Nanobody mutations at an acidic surface of a DUF3768 protein

The surface covered by the nanobody consisted mainly of β-strands and adjoining loops, with acidic side chains set among hydrophobic ones. It belongs to a DUF3768 domain-containing protein from Pseudomonadota. All structures and binding changes reported here were predicted by computation, and none was observed experimentally.

Target sequence: MGFDDEVDAARRRLEAALAVKDEPFDDLAALQALLPRIQAKIQSRRLTFQLGGDDDETSIEIVHVERDEALGFIFADDGEYVFESNHEEFFDDFVDEDADSFTLRLYETLRSDLPKYEVETKG

Starting nanobody sequence: QVQLQESGGGLVQPGGSLRLSCTASESIRRFRIAGWYRQISGKERELVARIRKVFGRTDYSDSVKGRFTITRDNTKNTVYLQMNSLKRGDTAVYYCNAQFFEDKVKVDIWGQGTQVTVSS

Folding the sequences together gives this model.
């Protein structure tokens, strides 16, 4: 490989690296990657997790199966994952920039608080 | 520290209208939830209306649904409560509230309140 070939190859690698750095944060891709992590961690007959939303905004919807009711939504916003509860008297909102710690926090929140929701609301 | 300043309260006759404003000292784009609560004399503070950042979803108490409208204007850094068809039972101190996260910790802030009095 000649000198010019090595320069060209190095230039192509640098251009590719810069293109990756310039890409905007992709909320959809972030949520698409998060969804299977949540589904693997929180396997339940009570809950489903489904990607949804409209063209402008995307979320993961947390649905209580028996009640056919959204308990809350997960968004990606400004480099963070956000849980927004529909029932703040039972489930606190929270944020985390790390997918694994976010998923753990969601697991703990639902494990702790879902029984109170099921008892006190009765569908 | 983020501060909230309410304005627009006052004396109004039944059937009248008022518009409350809540202006923040920092960008309200940070607020995940912004809302209005009220304390009727002798009662606990209660939710009136709230608006979420995502999709602009709104919630209203049953007692004000159809009469009050909450909006947010990020460019003016302000949350509004339009109150129409006011009744004597709407007399209260109205408080602006905002919730956001700072380093993963939920922060809940309140304004000092503005008096609304509905009286003939």
């Amino acid at each position: 490989m000649g000198f010019d070939d090595e320069v060209d190859a190095a230039r192509r690698r640098l251009e590719a690296a810069l293109a990756v750095k310039d890409e905007p944060f992709d909320d959809l891709a972030a949520l698409q990657a998060l969804l299977p992590r949540i589904q693997a961690k929180i396997q339940s007959r009570r809950l489903t997790f489904q990607l949804g939303g409209d063209d402008d905004e995307t979320s993961i919807e947390i649905v209580h199966v028996e009640r056919d009711e959204a308990l809350g939504f997960i968004f990606a916003d400004d480099g963070e994952y956000v849980f927004e509860s529909n029932h703040e008297e039972f489930f606190d909102d929270f944020v985390d920039e790390d997918a694994d710690s976010f998923t753990l926090r969601l697991y703990e929140t639902l494990r702790s608080d879902l029984p109170k929701y099921e008892v006190e609301t009765k569908g | 520290q983020v501060q909230l300043q309410e304005s627009g309260g006052g004396l109004v006759q039944p059937g009248g209208s008022l518009r409350l404003s809540c202006t923040a000292s920092e960008s309200i784009r940070r607020f995940r939830i912004a809302g209005w609560y009220r304390q009727i004399s002798g009662k606990e503070r209660e939710l009136v209306a709230r608006i979420r950042k995502v999709f602009g979803r709104t919630d209203y108490s049953d007692s004000v649904k159809g009469r009050f409208t909450i909006t947010r204007d990020n460019t003016k850094n302000t949350v509004y409560l339009q109150m129409n068809s006011l009744k004597r039972g709407d007399t209260a101190v109205y408080y602006c509230n905002a919730q956001f996260f700072e380093d993963k910790v939920k922060v809940d802030i309140w304004g000092q309140g503005t008096q609304v009095t509905v009286s003939s």

Residues are numbered sequentially along each chain, without an antibody numbering scheme. The starting binder met the target through R32 in CDR1, a stretch of CDR2 from R50 to R57, and F101 and K104 in CDR3. Each mutant was made from, and compared with, the best design up to that point, termed the parent sequence.

Mutant 1. The binder received R30K in CDR1 and V54M in CDR2. R30 had made no persistent contact, while V54 had rested against target F75 and E84. The mutant was predicted to bind more readily and became the parent sequence. K30 also stayed off the target, but M54 kept the valine's partners and reached target D77. Methionine's longer, flexible side chain may have covered this patch better, although the two mutations were not separated.

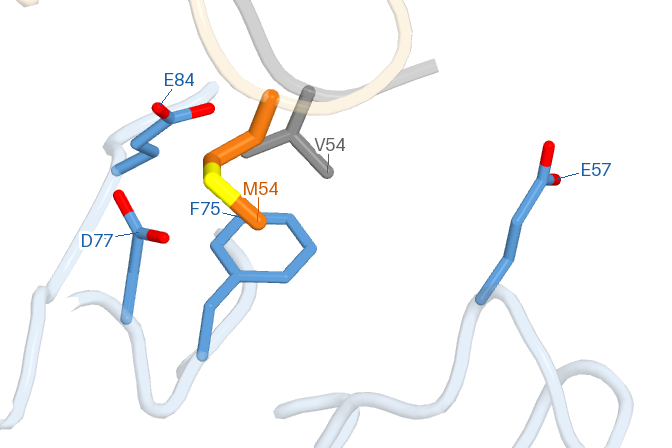
V54M beside target E57, F75, D77 and E84, with the old side chain in gray, the new one in orange and target residues in blue. In every panel, a dashed line is a polar contact in that particular model; the text follows the consensus of the predictions, so the two can differ.

Mutant 2. R32Q, R50F and M54E were introduced together. Binder R32 and R50 had formed salt bridges with target D77 and E88, respectively, and M54 had lain against F75, D77 and E84. The computed result was a large loss in affinity, and the parent sequence was retained. No reliable binding arrangement emerged. Removing positive charges while placing a carboxylate beside target D77 and E84 probably made the surfaces electrostatically incompatible.

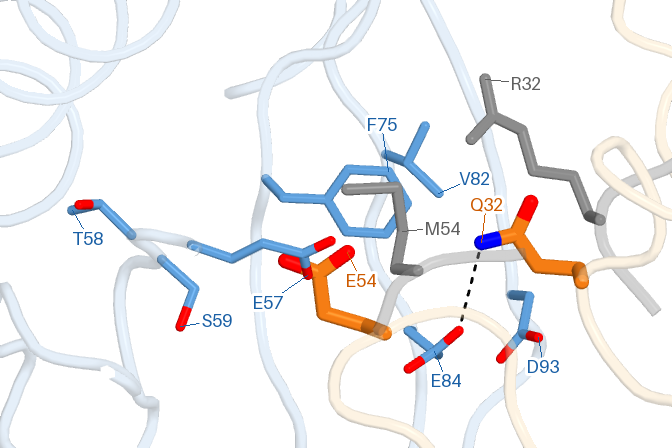
M54E and R32Q with nearby target residues, including F75, V82, E84 and D93.

Mutant 3. CDR2 was altered by R52K, F55T and G56S. Binder R52 had paired with target E84, E88 and D93, F55 had leaned on target E57 and F75, and G56 had lacked a regular partner. The modelled grip tightened, and this mutant became the parent sequence. K52 kept the salt bridges to E88 and D93 and a hydrogen bond to the target S85 backbone, while S56 stayed free. T55 touched target F73 and F75 and hydrogen-bonded to E84 through both side chain and backbone. The backbone of binder M54 also bonded to E84, although binder positions 52 and 57 lost their salt bridges to it. Threonine offers both a methyl group and a hydroxyl, which plausibly suited this boundary between aromatic and acidic residues, but its contribution was not isolated.

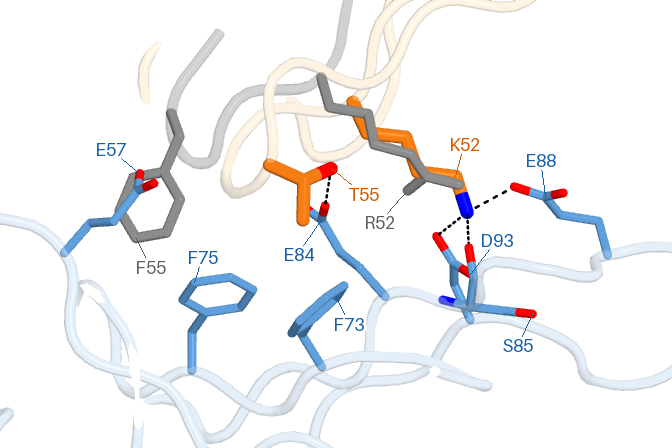
R52K and F55T with target residues including F73, F75, E84, E88 and D93.

Mutant 4. This mutant carried M54V, T55R and F101Y. Binder M54 and T55 had shared target F75 and E84, and F101 had sat against target F94 and V95. It was predicted to bind far less readily and was not kept. The binder adopted a different pose, with V54 beside target V82, E84, D93 and V95, R55 paired with E80, and Y101 against F73. Losing the threonine's hydrogen bonds may have helped dislodge CDR2.

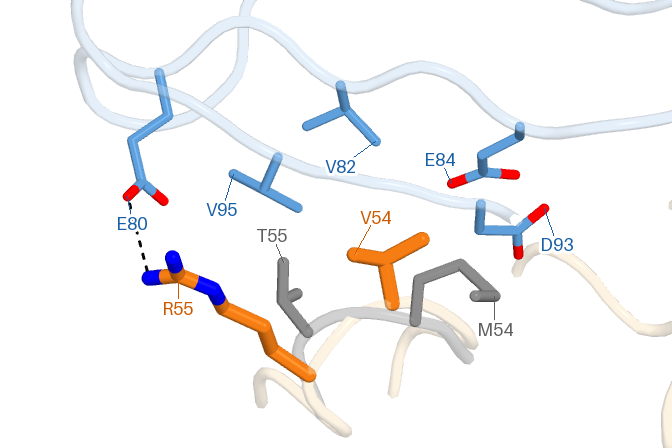
M54V and T55R near target E80, V82, E84, D93 and V95, with the parent superimposed on the mutant's pose.

Mutant 5. M54I was combined with K104R. Binder M54 had contacted target F75, D77 and E84, and K104 had formed a salt bridge with D96. The model indicated a large drop in affinity, so the parent sequence stood. The pose again changed: I54 settled where V54 had in mutant 4, and R104 paired with target E61 and D68. A β-branched residue at position 54 may have fitted the remodelled CDR2 poorly, though valine had been accommodated in the starting loop and K104R may also have contributed.

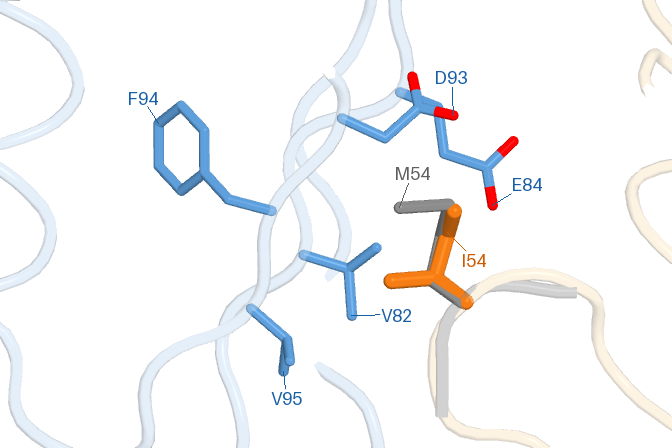
M54I near target V82, E84, D93, F94 and V95, with the parent superimposed on the mutant's pose.

Mutant 6. CDR3 was altered by F101L and K104N, at residues that had contacted target F94 and V95, and target D96, respectively. The predicted grip loosened, and neither mutation was carried forward. L101 kept the same hydrophobic partners. N104 moved toward them and hydrogen-bonded to the target V95 backbone, but the D96 salt bridge disappeared, as did one between binder R57 and target E88. The neutral amide probably could not replace the charge pairing, and leucine's smaller surface may have added to the cost.

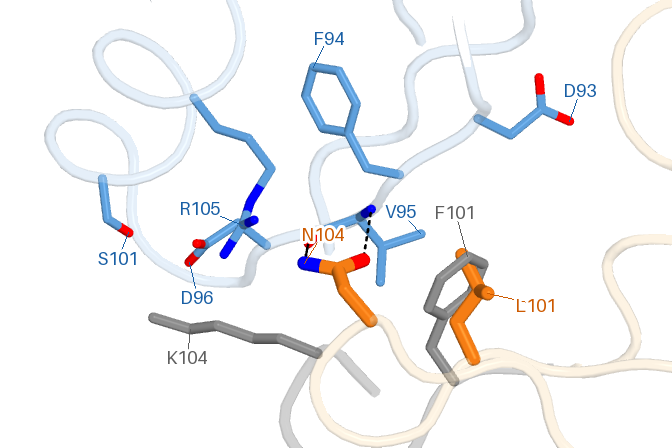
K104N and F101L with target residues including F94, V95 and D96.

Mutant 7. The mutations were K52R and D59E. Binder K52 had bridged target E88 and D93, and D59 had lain close to the like-charged E88. The mutant was expected to bind much less readily and was set aside. R52 reproduced most of the lysine's interactions and E59 had no lasting contact, while binder T55 lost its backbone hydrogen bond to target E84. The bulkier arginine may have disturbed the loop, but these modest differences did not explain the size of the effect.

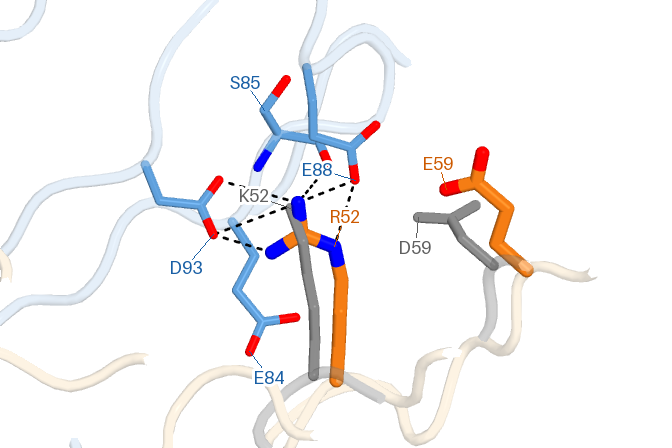
K52R and D59E with target E84, S85, E88 and D93.

Mutant 8. R32K and K53N changed the binder residues that had formed salt bridges with target D77. R32 had also paired with E80, touched V82 and hydrogen-bonded to the D77 backbone. The computed affinity fell sharply, and the parent sequence remained. K32 kept its salt bridges but lost the other interactions, and N53 only grazed D77 and E84. This suggested a need for arginine's broad guanidinium group at position 32, a charge at position 53, or both.

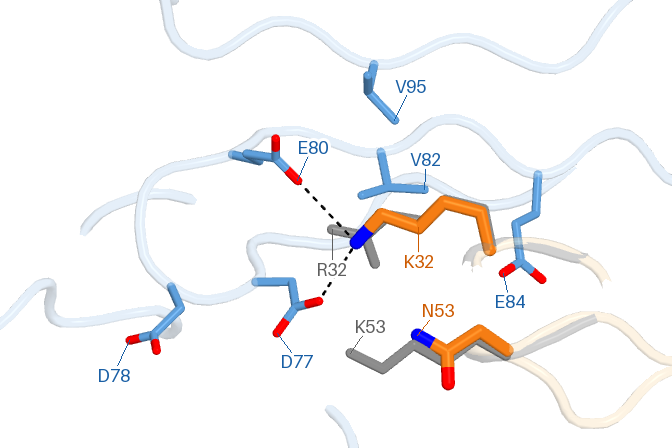
R32K and K53N with target residues including D77, E80, V82 and E84.

Mutant 9. CDR1 was altered by F31L and A34M, at positions that had not consistently touched the target. The modelled grip strengthened, and the mutant became the parent sequence. Neither new side chain engaged the target. However, binder K30 gained a hydrogen bond to the target D78 backbone and binder D59 no longer crowded target E88, while binder R57 lost a bond to the S85 backbone. The effect was probably indirect, with altered packing inside the nanobody repositioning its loops.

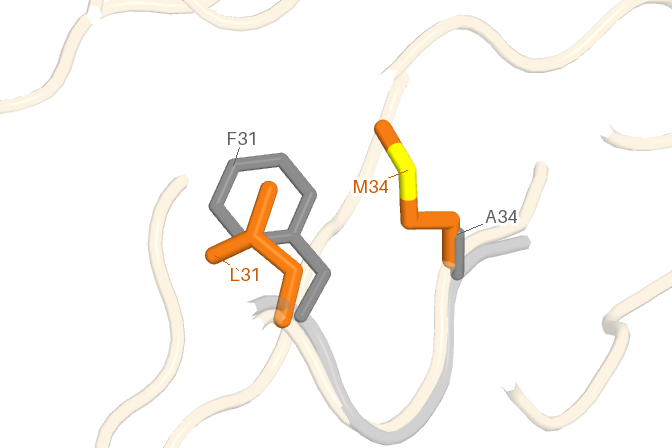
F31L and A34M, with no target residue close enough to be drawn.

Mutant 10. K30Y and R32Y placed tyrosines in CDR1. Binder K30 had contacted target D77 and D78, and R32 had bridged D77 and E80 while lying against V82 and V95. Binding was predicted to be far weaker, and the mutant was dropped. Y30 rested on target D77, V82 and V95, and Y32 only on D93. The rings apparently could not make up for the lost salt bridges and D78 hydrogen bond.

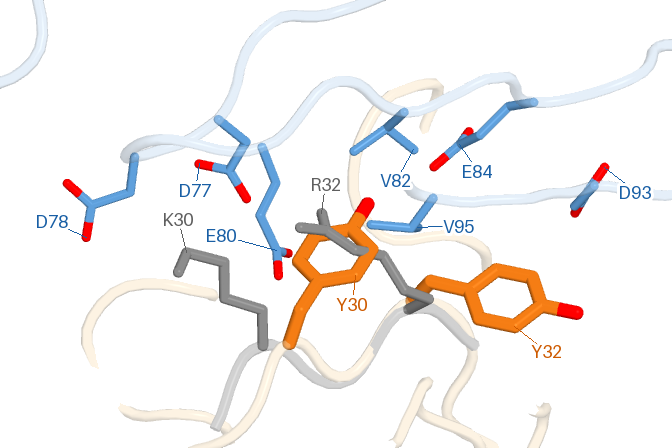
R32Y and K30Y with target residues including D77, D78, E80, V82, D93 and V95.

Mutant 11. K30R, M54V and D103G were made together. Binder K30 had bonded to the target D78 backbone, M54 had contacted F75, D77 and E84, and D103 had been unengaged. The calculation pointed to a large loss in affinity, leaving the parent sequence in place. In a shifted pose, R30 only brushed target E88, the G103 backbone bonded to N86, and V54 lay by V82, E84 and D93. The resemblance to mutants 4 and 5 strengthened the suspicion about β-branching at position 54, without isolating it.

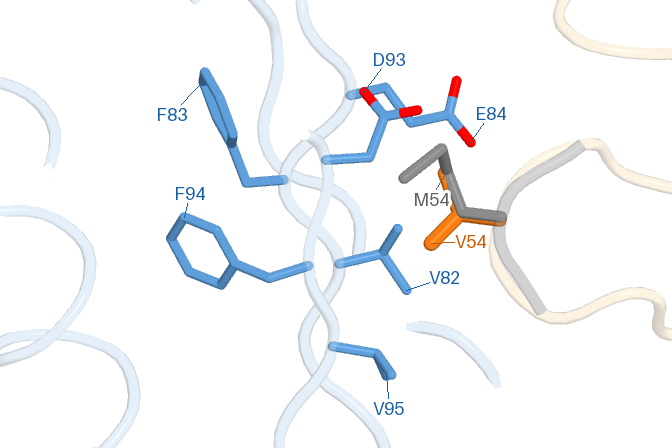
M54V near target residues including V82, E84 and D93, with the parent superimposed on the mutant's pose.

Mutant 12. CDR2 was altered by K53Q, T55S and R57A. Binder K53 had paired with target D77, T55 had contacted F73, F75 and E84, and R57 had engaged N86 and E88. The predicted grip slackened, and the mutations were discarded. Q53 made only marginal contact and A57 none that persisted, while S55 kept the E84 hydrogen bonds but lost F73. New salt bridges from binder K30 to target E80 and from binder R50 to E88 may have partly offset the lost charges.

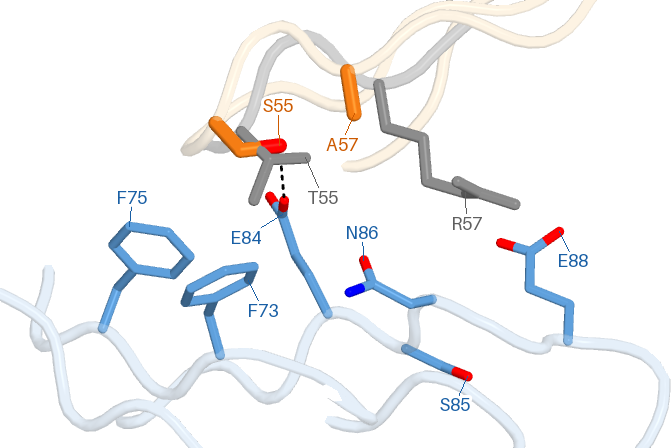
T55S and R57A with target F73, F75, E84, S85, N86 and E88.

Mutant 13. This mutant combined R32K and R50E. Binder R32 had bridged target D77 and E80, whereas R50 had only skimmed E88. It was predicted to bind far less readily and was not adopted. The model could not place the binder with confidence. Glutamate near target E88 was probably repulsive, although R32K, shared with mutant 8, may also have mattered.

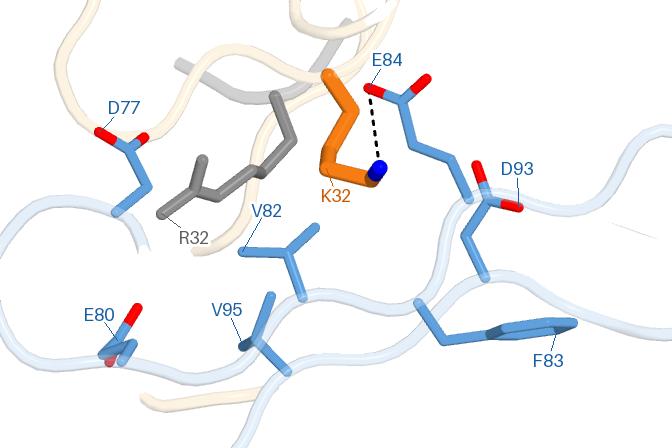
R32K with target residues including D77, E80, V82 and V95.

Mutant 14. K52E and K104D reversed the charges of binder residues that had paired with target E88 and D93, and with D96, respectively. The estimate was a steep loss in affinity, and the parent sequence was kept. No dependable pose was obtained, most likely because attraction had been replaced by repulsion in both CDR2 and CDR3.

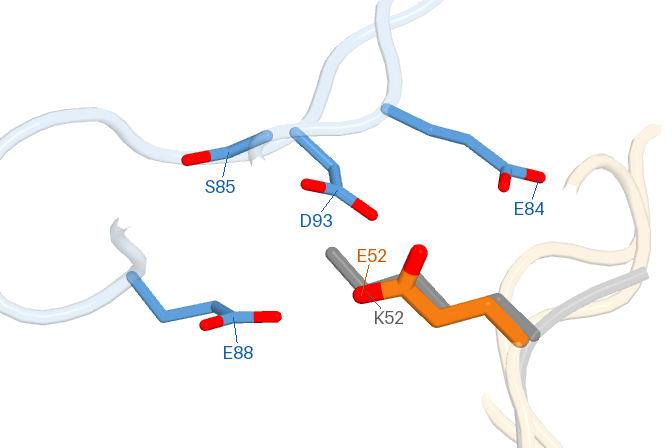
K52E near target E84, S85, E88 and D93, with the mutant superimposed on the parent's pose.

Mutant 15. The binder was altered by R50H and K52H. R50 had lightly touched target E88, and K52 had engaged E84, S85, E88 and D93. The modelled grip loosened greatly, and the parent sequence was retained. H50 hydrogen-bonded to target E88 and H52 to D93, but position 52 lost its salt bridges and its bond to the S85 backbone. Histidine, shorter and mostly uncharged at neutral pH, probably compensated poorly for this cluster of carboxylates.

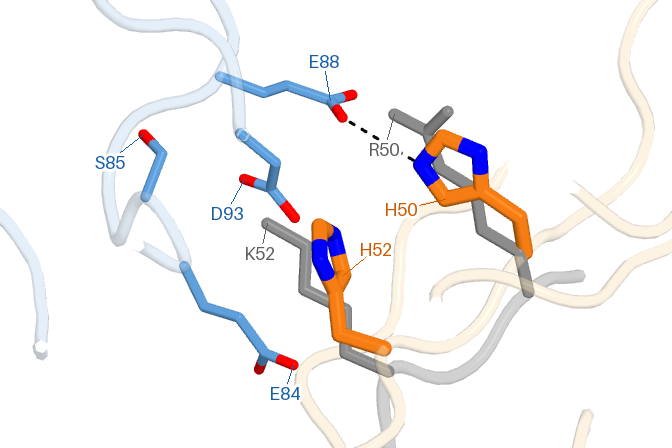
K52H and R50H with target E84, S85, E88 and D93.

The best design overall was mutant 9, which carried R30K, F31L, A34M, R52K, V54M, F55T and G56S. It was predicted to bind far better than the starting nanobody, and its interface was modelled with confidence.

Final sequence: QVQLQESGGGLVQPGGSLRLSCTASESIRKLRIMGWYRQISGKERELVARIKKMTSRTDYSDSVKGRFTITRDNTKNTVYLQMNSLKRGDTAVYYCNAQFFEDKVKVDIWGQGTQVTVSS

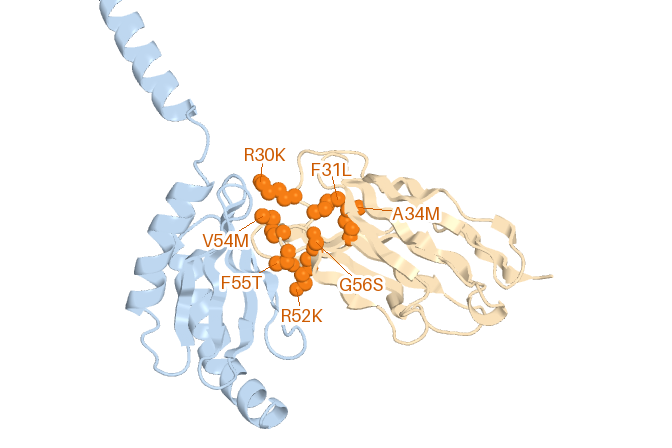
The final complex, with the target in pale blue, the binder in pale orange and side chains that differ from the start as orange spheres.

For this target, the predictions favored positive charges spread across the acidic surface, around a closely fitted CDR2. On the binder, these were R32 and K53 at target D77, with R32 also reaching E80; K52 at E88 and D93; R57 at N86 and E88; and K104 at D96. K30 added a hydrogen bond to the target D78 backbone. Among the charges, the favored design placed a flexible hydrophobic residue, M54, against target F75, a small hydroxyl-bearing residue, T55, between F73, F75 and E84, and an aromatic residue, F101, against F94 and V95. Binder L31 and M34 appeared to help indirectly.

The predictions disfavored acidic residues facing the target, neutral replacements for salt-bridging residues, and β-branched side chains at binder position 54 once CDR2 had been remodelled. Even exchanges between lysine and arginine could not be assumed harmless. Because every mutant carried more than one mutation, these preferences remain inferences from combinations.